Interviewer: The target is a transglutaminase family protein from Pseudomonadota: MLAIRHETIYRYTAPLTYTIQQLRLTPRHDAHQHIKAWDITTGGRCHAFIDAYGNASHTLTVNGRHNEVRIVAQGLVDVAPLYCGRLPARESLSPLVFTVPTGLTEPTDAVRQFASQHLGTGARSGALMALADAIRGSVMYQSGATGVTTTATDALRLGYGVCQDHAHLFLACCHSQDIPARYVSGYIHAGDTDHAESHAWVDVWVDDVDFSGWVSIDVTHAQFTGAMHCRLAIGRDYDSAAPVRGVRHGGGTETLTVRVDVASA

The starting binder is a nanobody, numbered sequentially along its chain: QLQLVETGGGLVKPGGSLRLSCVVSGFTISNYINAWVRQAPGKELEWVSSINSDGSAKYYEDSVKGRFTISTDNAKNTLYLQMSSLKPEDTAVYYCARMTLRGDFKVYWGQGTQVTVSS

The two are predicted to dock like this:
């Protein structure tokens, strides 16, 4: 059982006239992960919908002059362990939906060369875990080094990034070899630390001897995901899976504060 | 001081119905989740159902879906659990809980009410 509180606060040096945000802040519900209680509190109007990837989503609109947007998602989620990251087979979308690159996951020549050096033959869990470890070794984790528009190739060339960049590079490598792979946004509980954050990782379609299906890999930590990973949304890249993404008019300089607290219950 | 008091438990035959009530008193909190949690004899606490403060999100444990209905009356600061098609495995102490999420995560508990489903 994971107890989660995710607070996102945008503050502005001058008033805004409007804010529109897409929220993907409702955990997925399946045989692996069950919502026990969940609430999303905002200062605006929310309209709920289900997106093309089956993510429970909201459109948040804040009208009138404002200097702050506060979003609080919180509750209890029961997450079962996974055997070697293997996800339950319950999805209606074809894996082939996730073979097409985006601008963020474009497999350039540099990415293709990196993928060919570190992937073995076929889409096997062992080769894909070795790819995750190679990405971790080639793209050093560094907060603040990259932005939301940094491509997989940019991150590979820079040699540093965050969980988003690790995920995008993994996707680009998989797509260069026609392996279905998708972006996952969510939460991670990092043991006894007070600091647990929003996280990003990947699902990849594998063909192991005894299993064909989606396997979930935390690229940043070079491990399969498990009972400490709470899934929010799936998509093709950051833009389609980000927990909070939107536009604003006005406001001057933006300061973003994100606090995520994840505890074992 | 926040207090939760459950009522409406008792003995009922299989297939019967009960309505549990939980009156919350003390202070008003605008940002909260209400829940029903049960403990059967010799078992761990089991989350039964939850509802957020404006009623827009409701969740049920799989074994009670379609049989139990959670609701609130905010004017009376009261939480309800309508239980129907009761089974012997629903026998438990049922606790009302309120989860407040202002700053620190905190859960307030009632003392519980006994529900016994037997012939």
């Amino acid at each position: 059982m994971l107890a989660i509180r995710h607070e996102t606060i945008y503050r502005y040096t001058a008033p805004l006239t409007y804010t529109i945000q897409q929220l993907r802040l409702t955990p997925r519900h399946d045989a692996h992960q069950h919502i026990k209680a969940w609430d999303i509190t905002t200062g605006g109007r929310c309209h709920a919908f289900i997106d093309a990837y089956g993510n429970a989503s909201h459109t948040l609109t804040v009208n009138g002059r404002h200097n702050e947007v506060r979003i609080v998602a919180q509750g209890l989620v029961d997450v079962a362990p996974l055997y070697c990251g293997r996800l339950p087979a319950r999805e209606s979308l074809s894996p082939l939906v996730f073979t097409v690159p985006t601008g963020l996951t474009e497999p350039t020549d540099a990415v293709r060369q990196f993928a060919s050096q570190h992937l073995g033959t076929g889409a096997r869990s062992g080769a894909l875990m070795a790819l995750a470890d190679a990405i971790r070794g080639s793209v050093m984790y560094q907060s603040g080094a990259t932005g939301v528009t940094t491509t997989a190739t940019d991150a590979l060339r820079l040699g540093y990034g965050v969980c988003q960049d690790h995920a995008h590079l993994f996707l680009a490598c998989c797509h260069s070899q026609d392996i279905p792979a998708r972006y996952v946004s969510g939460y991670i509980h990092a043991g006894d630390t007070d600091h647990a954050e929003s996280h990003a990782w990947v699902d990849v379609w594998v063909d192991d001897v005894d299993f064909s299906g989606w396997v979930s890999i935390d690229v940043t930590h070079a491990q399969f995901t498990g009972a400490m990973h709470c899934r929010l949304a799936i998509g093709r890249d950051y833009d389609s899976a980000a927990p909070v993404r939107g536009v604003r008019h006005g406001g001057g300089t933006e300061t973003l504060t994100v606090r995520v607290d994840v505890a074992s219950a | 001081q926040l207090q939760l008091v459950e009522t409406g438990g008792g003995l009922v035959k299989p297939g019967g119905s009960l309505r549990l009530s939980c009156v919350v008193s003390g202070f008003t909190i605008s940002n909260y989740i209400n829940a029903w949690v049960r403990q059967a004899p010799g078992k761990e606490l089991e989350w039964v159902s939850s509802i957020n403060s404006d009623g827009s999100a409701k969740y049920y444990e799989d074994s009670v879906k379609g049989r139990f209905t959670i609701s609130t009356d905010n004017a009376k600061n009261t939480l309800y659990l309508q239980m129907s098609s009761l089974k012997p495995e629903d026998t438990a102490v049922y606790y009302c809980a309120r989860m407040t999420l202002r700053g620190d995560f905190k859960v307030y508990w009632g003392q519980g009410t006994q529900v016994t489903v037997s012939s």

Designer: Every structure and every effect on binding here is a computational prediction, not a measurement.

Interviewer: The first step is Asn52→Ser + Ala57→Arg in the binder's CDR2. Asn52 hydrogen-bonds to target Asp39, and Ala57 grazes target Trp38. Does the pair help or hurt?

Designer: It hurts predicted binding badly, leaving no reliable placement on the target. Serine may be too short to reach Asp39, or arginine too bulky here.

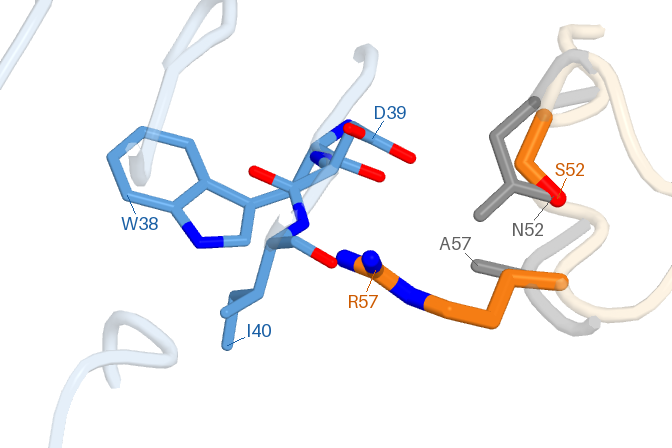
Asn52→Ser + Ala57→Arg is overlaid on the starting pose, with old side chains gray, new ones orange, and target Trp38, Asp39 and Ile40 blue. Here and below, any dashes link polar atoms that lie close in one sampled model; the text goes by what most predictions agree on, which may be fewer bonds.

Interviewer: Binder Ser50 hydrogen-bonds to the backbone of target Lys36 and rests against Ala37. In the model, does Ser50→Ile tighten or loosen the complex?

Designer: It loosens it greatly against the template, our best design so far. No dependable pose emerges. Isoleucine lacks the hydroxyl for that bond and probably crowds the target strand.

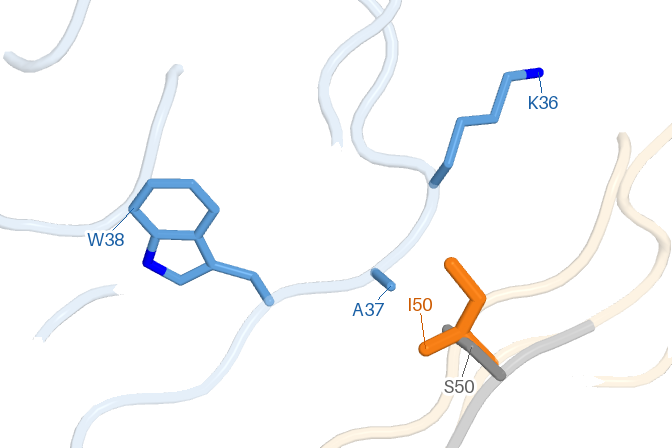
Ser50→Ile is overlaid on the template pose beside target Lys36, Ala37 and Trp38.

Interviewer: Binder Tyr59 lies on the same strand, over target Ile35, Ala37 and Trp38. Say whether Ser50→Met + Tyr59→Trp hurts or helps.

Designer: It hurts severely in the prediction, and the binder's position becomes uncertain. Both side chains grow, perhaps beyond the room available.

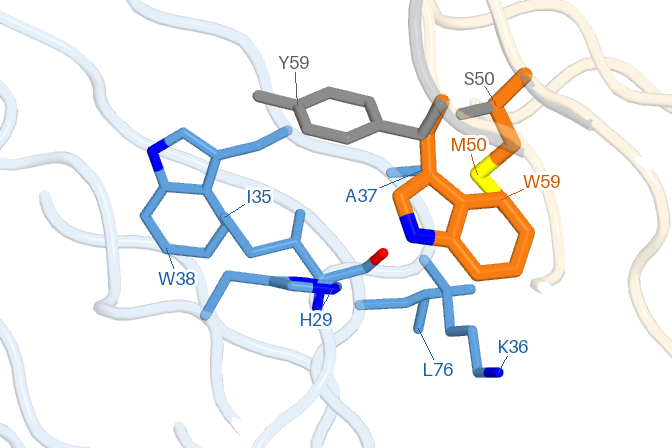
Ser50→Met + Tyr59→Trp is superimposed on the template pose near target Ile35 through Trp38.

Interviewer: In CDR3, Met99 touches target Leu76 and Leu101 touches target Gln74. Is complex formation favoured or disfavoured by Ser50→Gly + Met99→Asp + Leu101→Ile?

Designer: Strongly disfavoured in the model, with no trustworthy contacts to inspect. Losing the serine hydroxyl or putting a charge against leucine could each be costly.

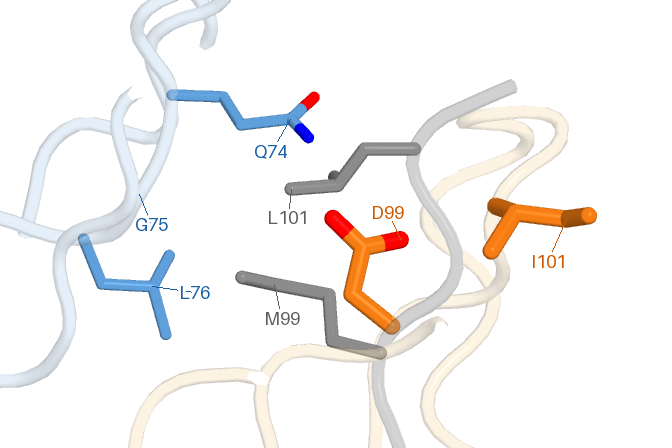
Met99→Asp and Leu101→Ile are overlaid on the template pose by target Gln74, Gly75 and Leu76.

Interviewer: Binder Asn31 brushes target Thr41, Phe105 sits on target Ala3 and Leu76, and Lys106 has no steady partner. Does Asn31→Ser + Phe105→Thr + Lys106→Pro help or hurt?

Designer: It hurts modelled binding greatly, and no clear pose remains. Threonine would cover less of that nonpolar patch, and proline may distort CDR3.

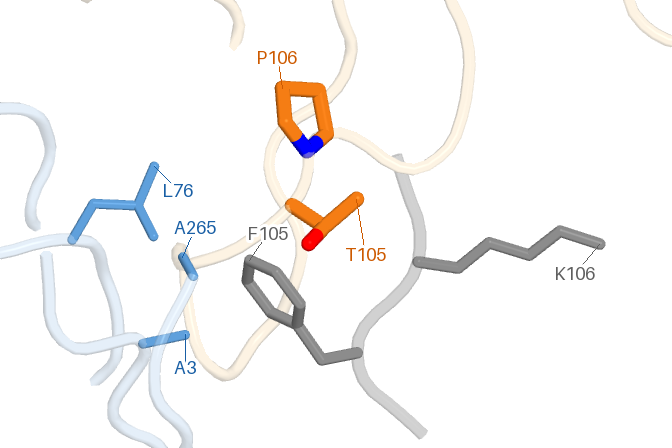
Phe105→Thr and Lys106→Pro are placed on the template pose with target Ala3, Leu76 and Ala265.

Interviewer: Ser50→Glu + Tyr59→Glu + Phe105→Trp alters two contacts with target Ala37 and the ring on target Leu76. Is the modelled complex tighter or looser?

Designer: Much looser, with no settled arrangement. Two nearby carboxylates may repel each other and resist burial, so the tryptophan cannot be judged separately.

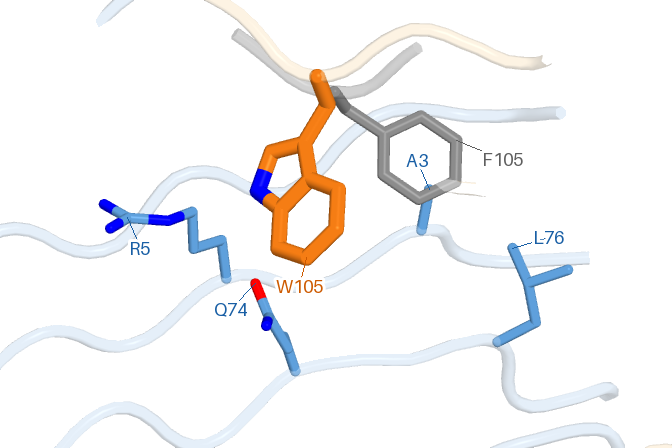
Phe105→Trp is overlaid on the template pose among target Ala3, Arg5, Gln74 and Leu76.

Interviewer: Asn52→Pro + Tyr59→Arg replaces the partner of target Asp39 and the ring over target Trp38. Say whether that hurts or helps.

Designer: It hurts predicted binding sharply, and the docking is unreliable. Proline cannot donate asparagine's hydrogen bond, and arginine may substitute poorly for an aromatic ring.

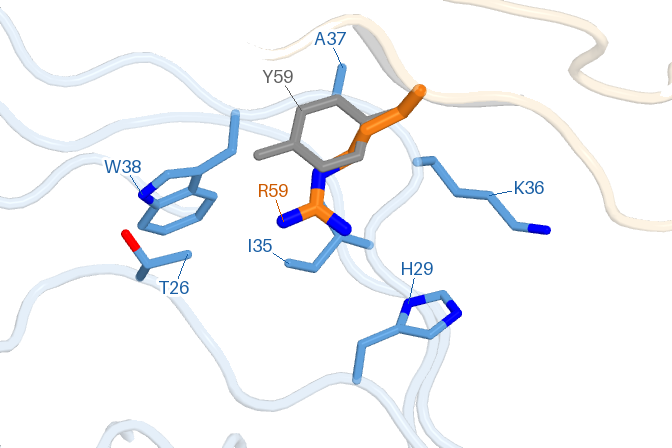
Tyr59→Arg is superimposed on the template pose near target His29 and Ile35 through Trp38.

Interviewer: Is complex formation favoured or disfavoured by Leu101→Phe, where the leucine touches target Gln74?

Designer: Strongly favoured in the prediction, and this becomes the template. Phe101 reaches target Arg5, Gln74, Gly75 and Leu76, probably because a broad, flat ring can span neighbouring strands. Binder Asn31 gains a backbone hydrogen bond with Gln74, binder Phe105 reaches target Ala265, and binder Arg102 now sits near the similarly charged Arg5.

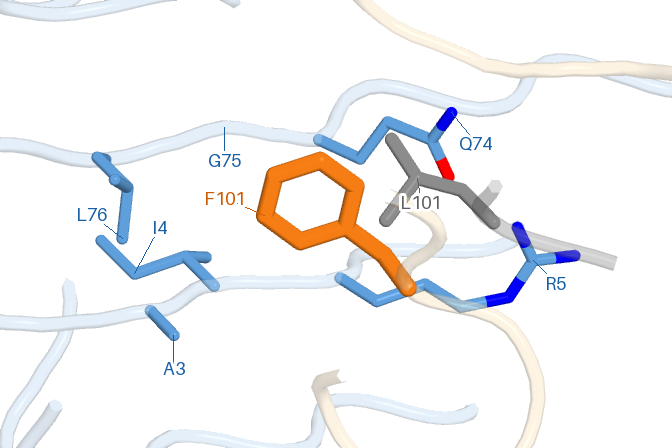
Leu101→Phe is shown with target Ala3 through Arg5 and Gln74 through Leu76.

Interviewer: Does Asn52→Asp + Tyr59→Ile + Arg102→Met help or hurt? The old residues meet the target at Asp39, around Ala37 and at Arg5, respectively.

Designer: It hurts heavily in the model, which finds no convincing pose. Methionine would remove one charge repulsion, but aspartate may create another with Asp39, and the tyrosine ring is gone.

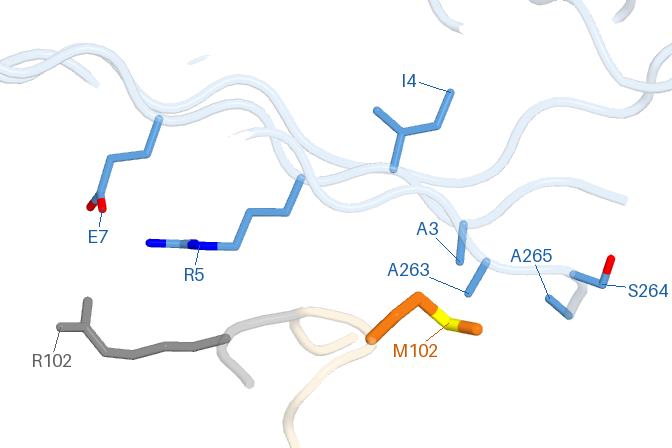
Arg102→Met is overlaid on the template pose near target Arg5, Glu7 and Ala265.

Interviewer: Does Ser50→Ile + Tyr59→Trp, at two contacts with target Ala37, tighten or loosen the modelled complex?

Designer: It loosens it greatly, leaving the placement uncertain. Phe101 apparently cannot offset the missing hydroxyl and added bulk in CDR2.

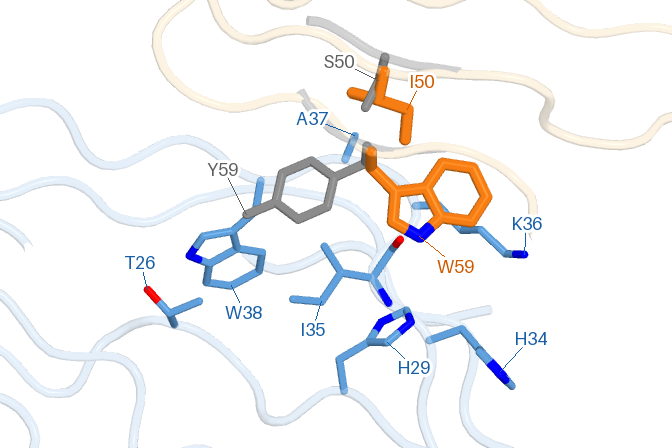
Ser50→Ile + Tyr59→Trp is placed on the template pose along target His34 through Trp38.

Interviewer: Binder Ile33 covers target Ala37 through Asp39, Tyr59 shares that strand, and Phe101 spans target Arg5 and Gln74 through Leu76. Say whether Ile33→Met + Tyr59→Phe + Phe101→Gln hurts or helps.

Designer: It hurts computed binding badly, with no reliable pose. Trading the Phe101 ring for a flexible, polar side chain is a plausible cause, though the other changes may contribute.

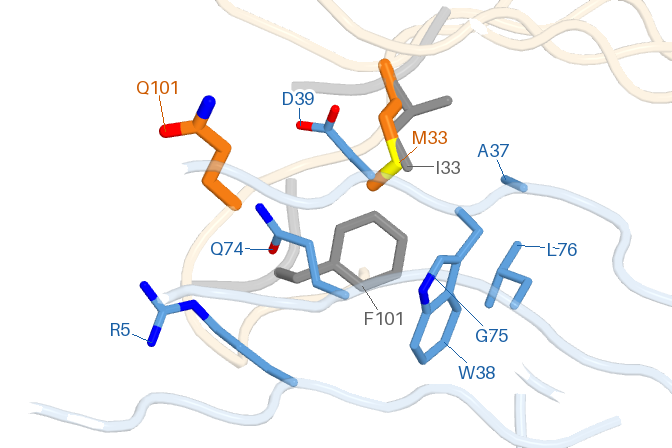
Ile33→Met and Phe101→Gln appear with target Arg5, Ala37 through Asp39 and Gln74 through Leu76.

Interviewer: Is complex formation favoured or disfavoured by Tyr59→Trp alone, over target Ile35, Ala37 and Trp38?

Designer: Strongly disfavoured in the prediction. Tryptophan keeps those contacts, and both it and binder Trp47 pick up target Lys36. However, binder Ile33 loses Trp38, and Asn52 loses its hydrogen bond to target Asp39. The larger ring seems to shift its neighbours out of place.

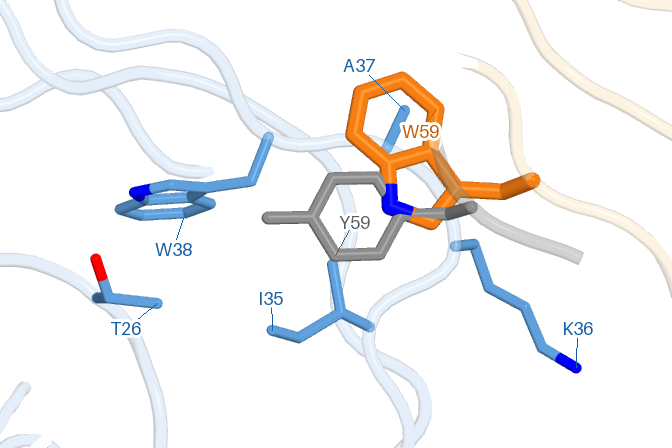
Tyr59→Trp is shown beside target Thr26 and Ile35 through Trp38.

Interviewer: Binder Ser53 has no steady contact, while Arg102 lies against target Arg5. Does Ser53→Thr + Arg102→Asp help or hurt?

Designer: It helps predicted binding, and both changes join the template. Thr53 nestles against target Asp39, making backbone and side-chain hydrogen bonds. Asp102 still touches Arg5, without the repulsion, though no salt bridge appears. Either change could explain the gain, which comes despite binder Asn31 losing its bond to target Gln74.

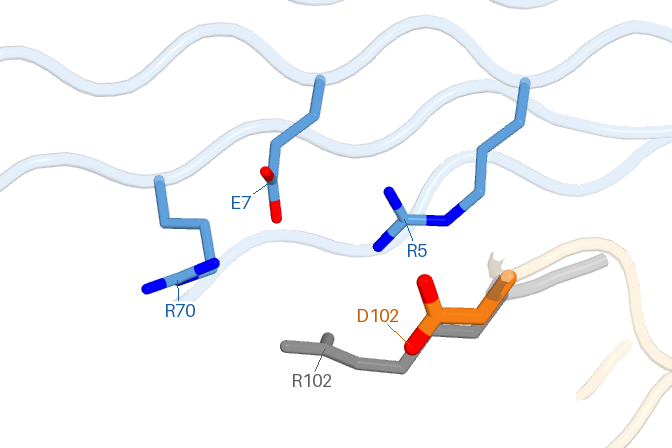
Arg102→Asp is shown with target Arg5, Glu7 and Arg70.

Interviewer: Binder Ser50 and Tyr59 hold the target strand around Lys36, and Asp102 touches target Arg5. Does Ser50→Asn + Tyr59→Phe + Asp102→Glu tighten or loosen the modelled complex?

Designer: It loosens it greatly, and no firm pose survives. These changes are chemically mild, but even asparagine may be too large at position 50, or the tyrosine hydroxyl may matter.

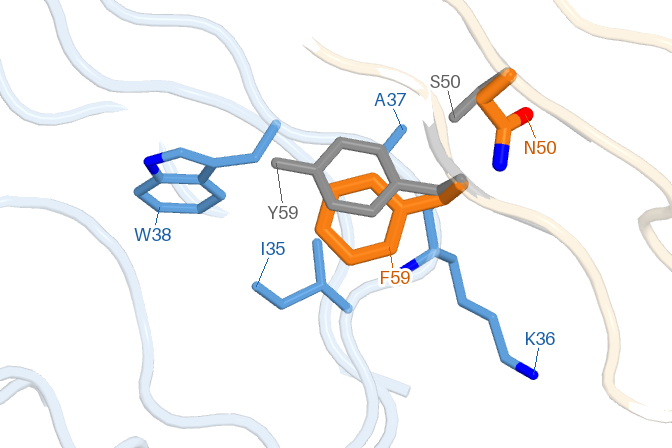
Ser50→Asn and Tyr59→Phe are overlaid on the template pose by target Ile35 through Trp38.

Interviewer: Binder Met99 rests on target Leu76, while Ser56 and Thr100 lack steady contacts. Say whether Ser56→Thr + Met99→Leu + Thr100→Asp hurts or helps.

Designer: It helps in the prediction, and all three are kept. Leu99 only skims target Ala37 and Leu76, and the other two still have no consistent partner, so the contacts don't explain the gain.

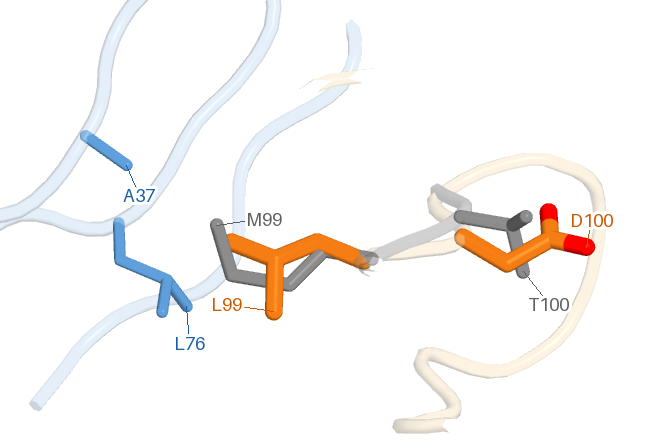
Met99→Leu and Thr100→Asp appear with target Ala37 and Leu76.

Interviewer: Which design ranks best overall?

Designer: The one carrying Ser53→Thr + Ser56→Thr + Met99→Leu + Thr100→Asp + Leu101→Phe + Arg102→Asp. Its interface is confidently modelled, and its predicted binding is far better than the start's: QLQLVETGGGLVKPGGSLRLSCVVSGFTISNYINAWVRQAPGKELEWVSSINTDGTAKYYEDSVKGRFTISTDNAKNTLYLQMSSLKPEDTAVYYCARLDFDGDFKVYWGQGTQVTVSS

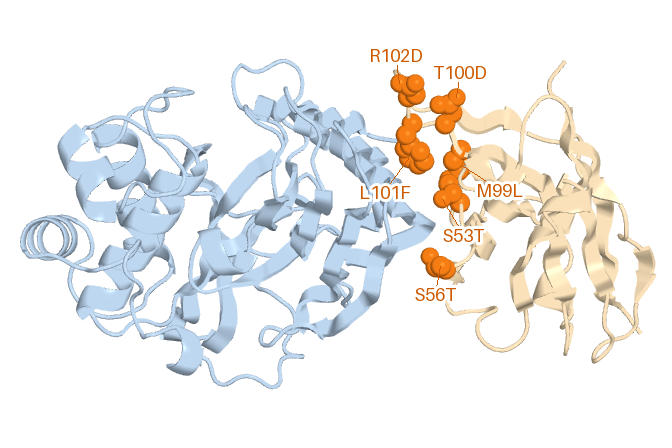
The whole final complex shows the target in pale blue and the binder in pale orange, with side chains that differ from the start as orange spheres.

Interviewer: What does this target want from a binder?

Designer: The predictions favour phenylalanines at binder positions 101 and 105, covering the target patch around Ala3, Arg5 and Gln74 through Leu76. Only Phe101 is tested alone.

Along the target strand from Ile35 to Asp39, they favour a close fit: a small serine at binder position 50 for the backbone hydrogen bond, tyrosine at 59, and Ile33, Asn52 and Thr53 around Asp39. In the final model, the binder's framework adds Trp47 against target Met1 and Leu76, and a salt bridge from Glu61 to target Lys36. Aspartate at binder position 102 appears to suit target Arg5, though it shares the credit with Thr53.

The clearest things to avoid are isoleucine at 50 and tryptophan at 59. Every variant that replaces Ser50, Asn52, Tyr59 or Phe105 is predicted to bind far worse, although most carry several changes.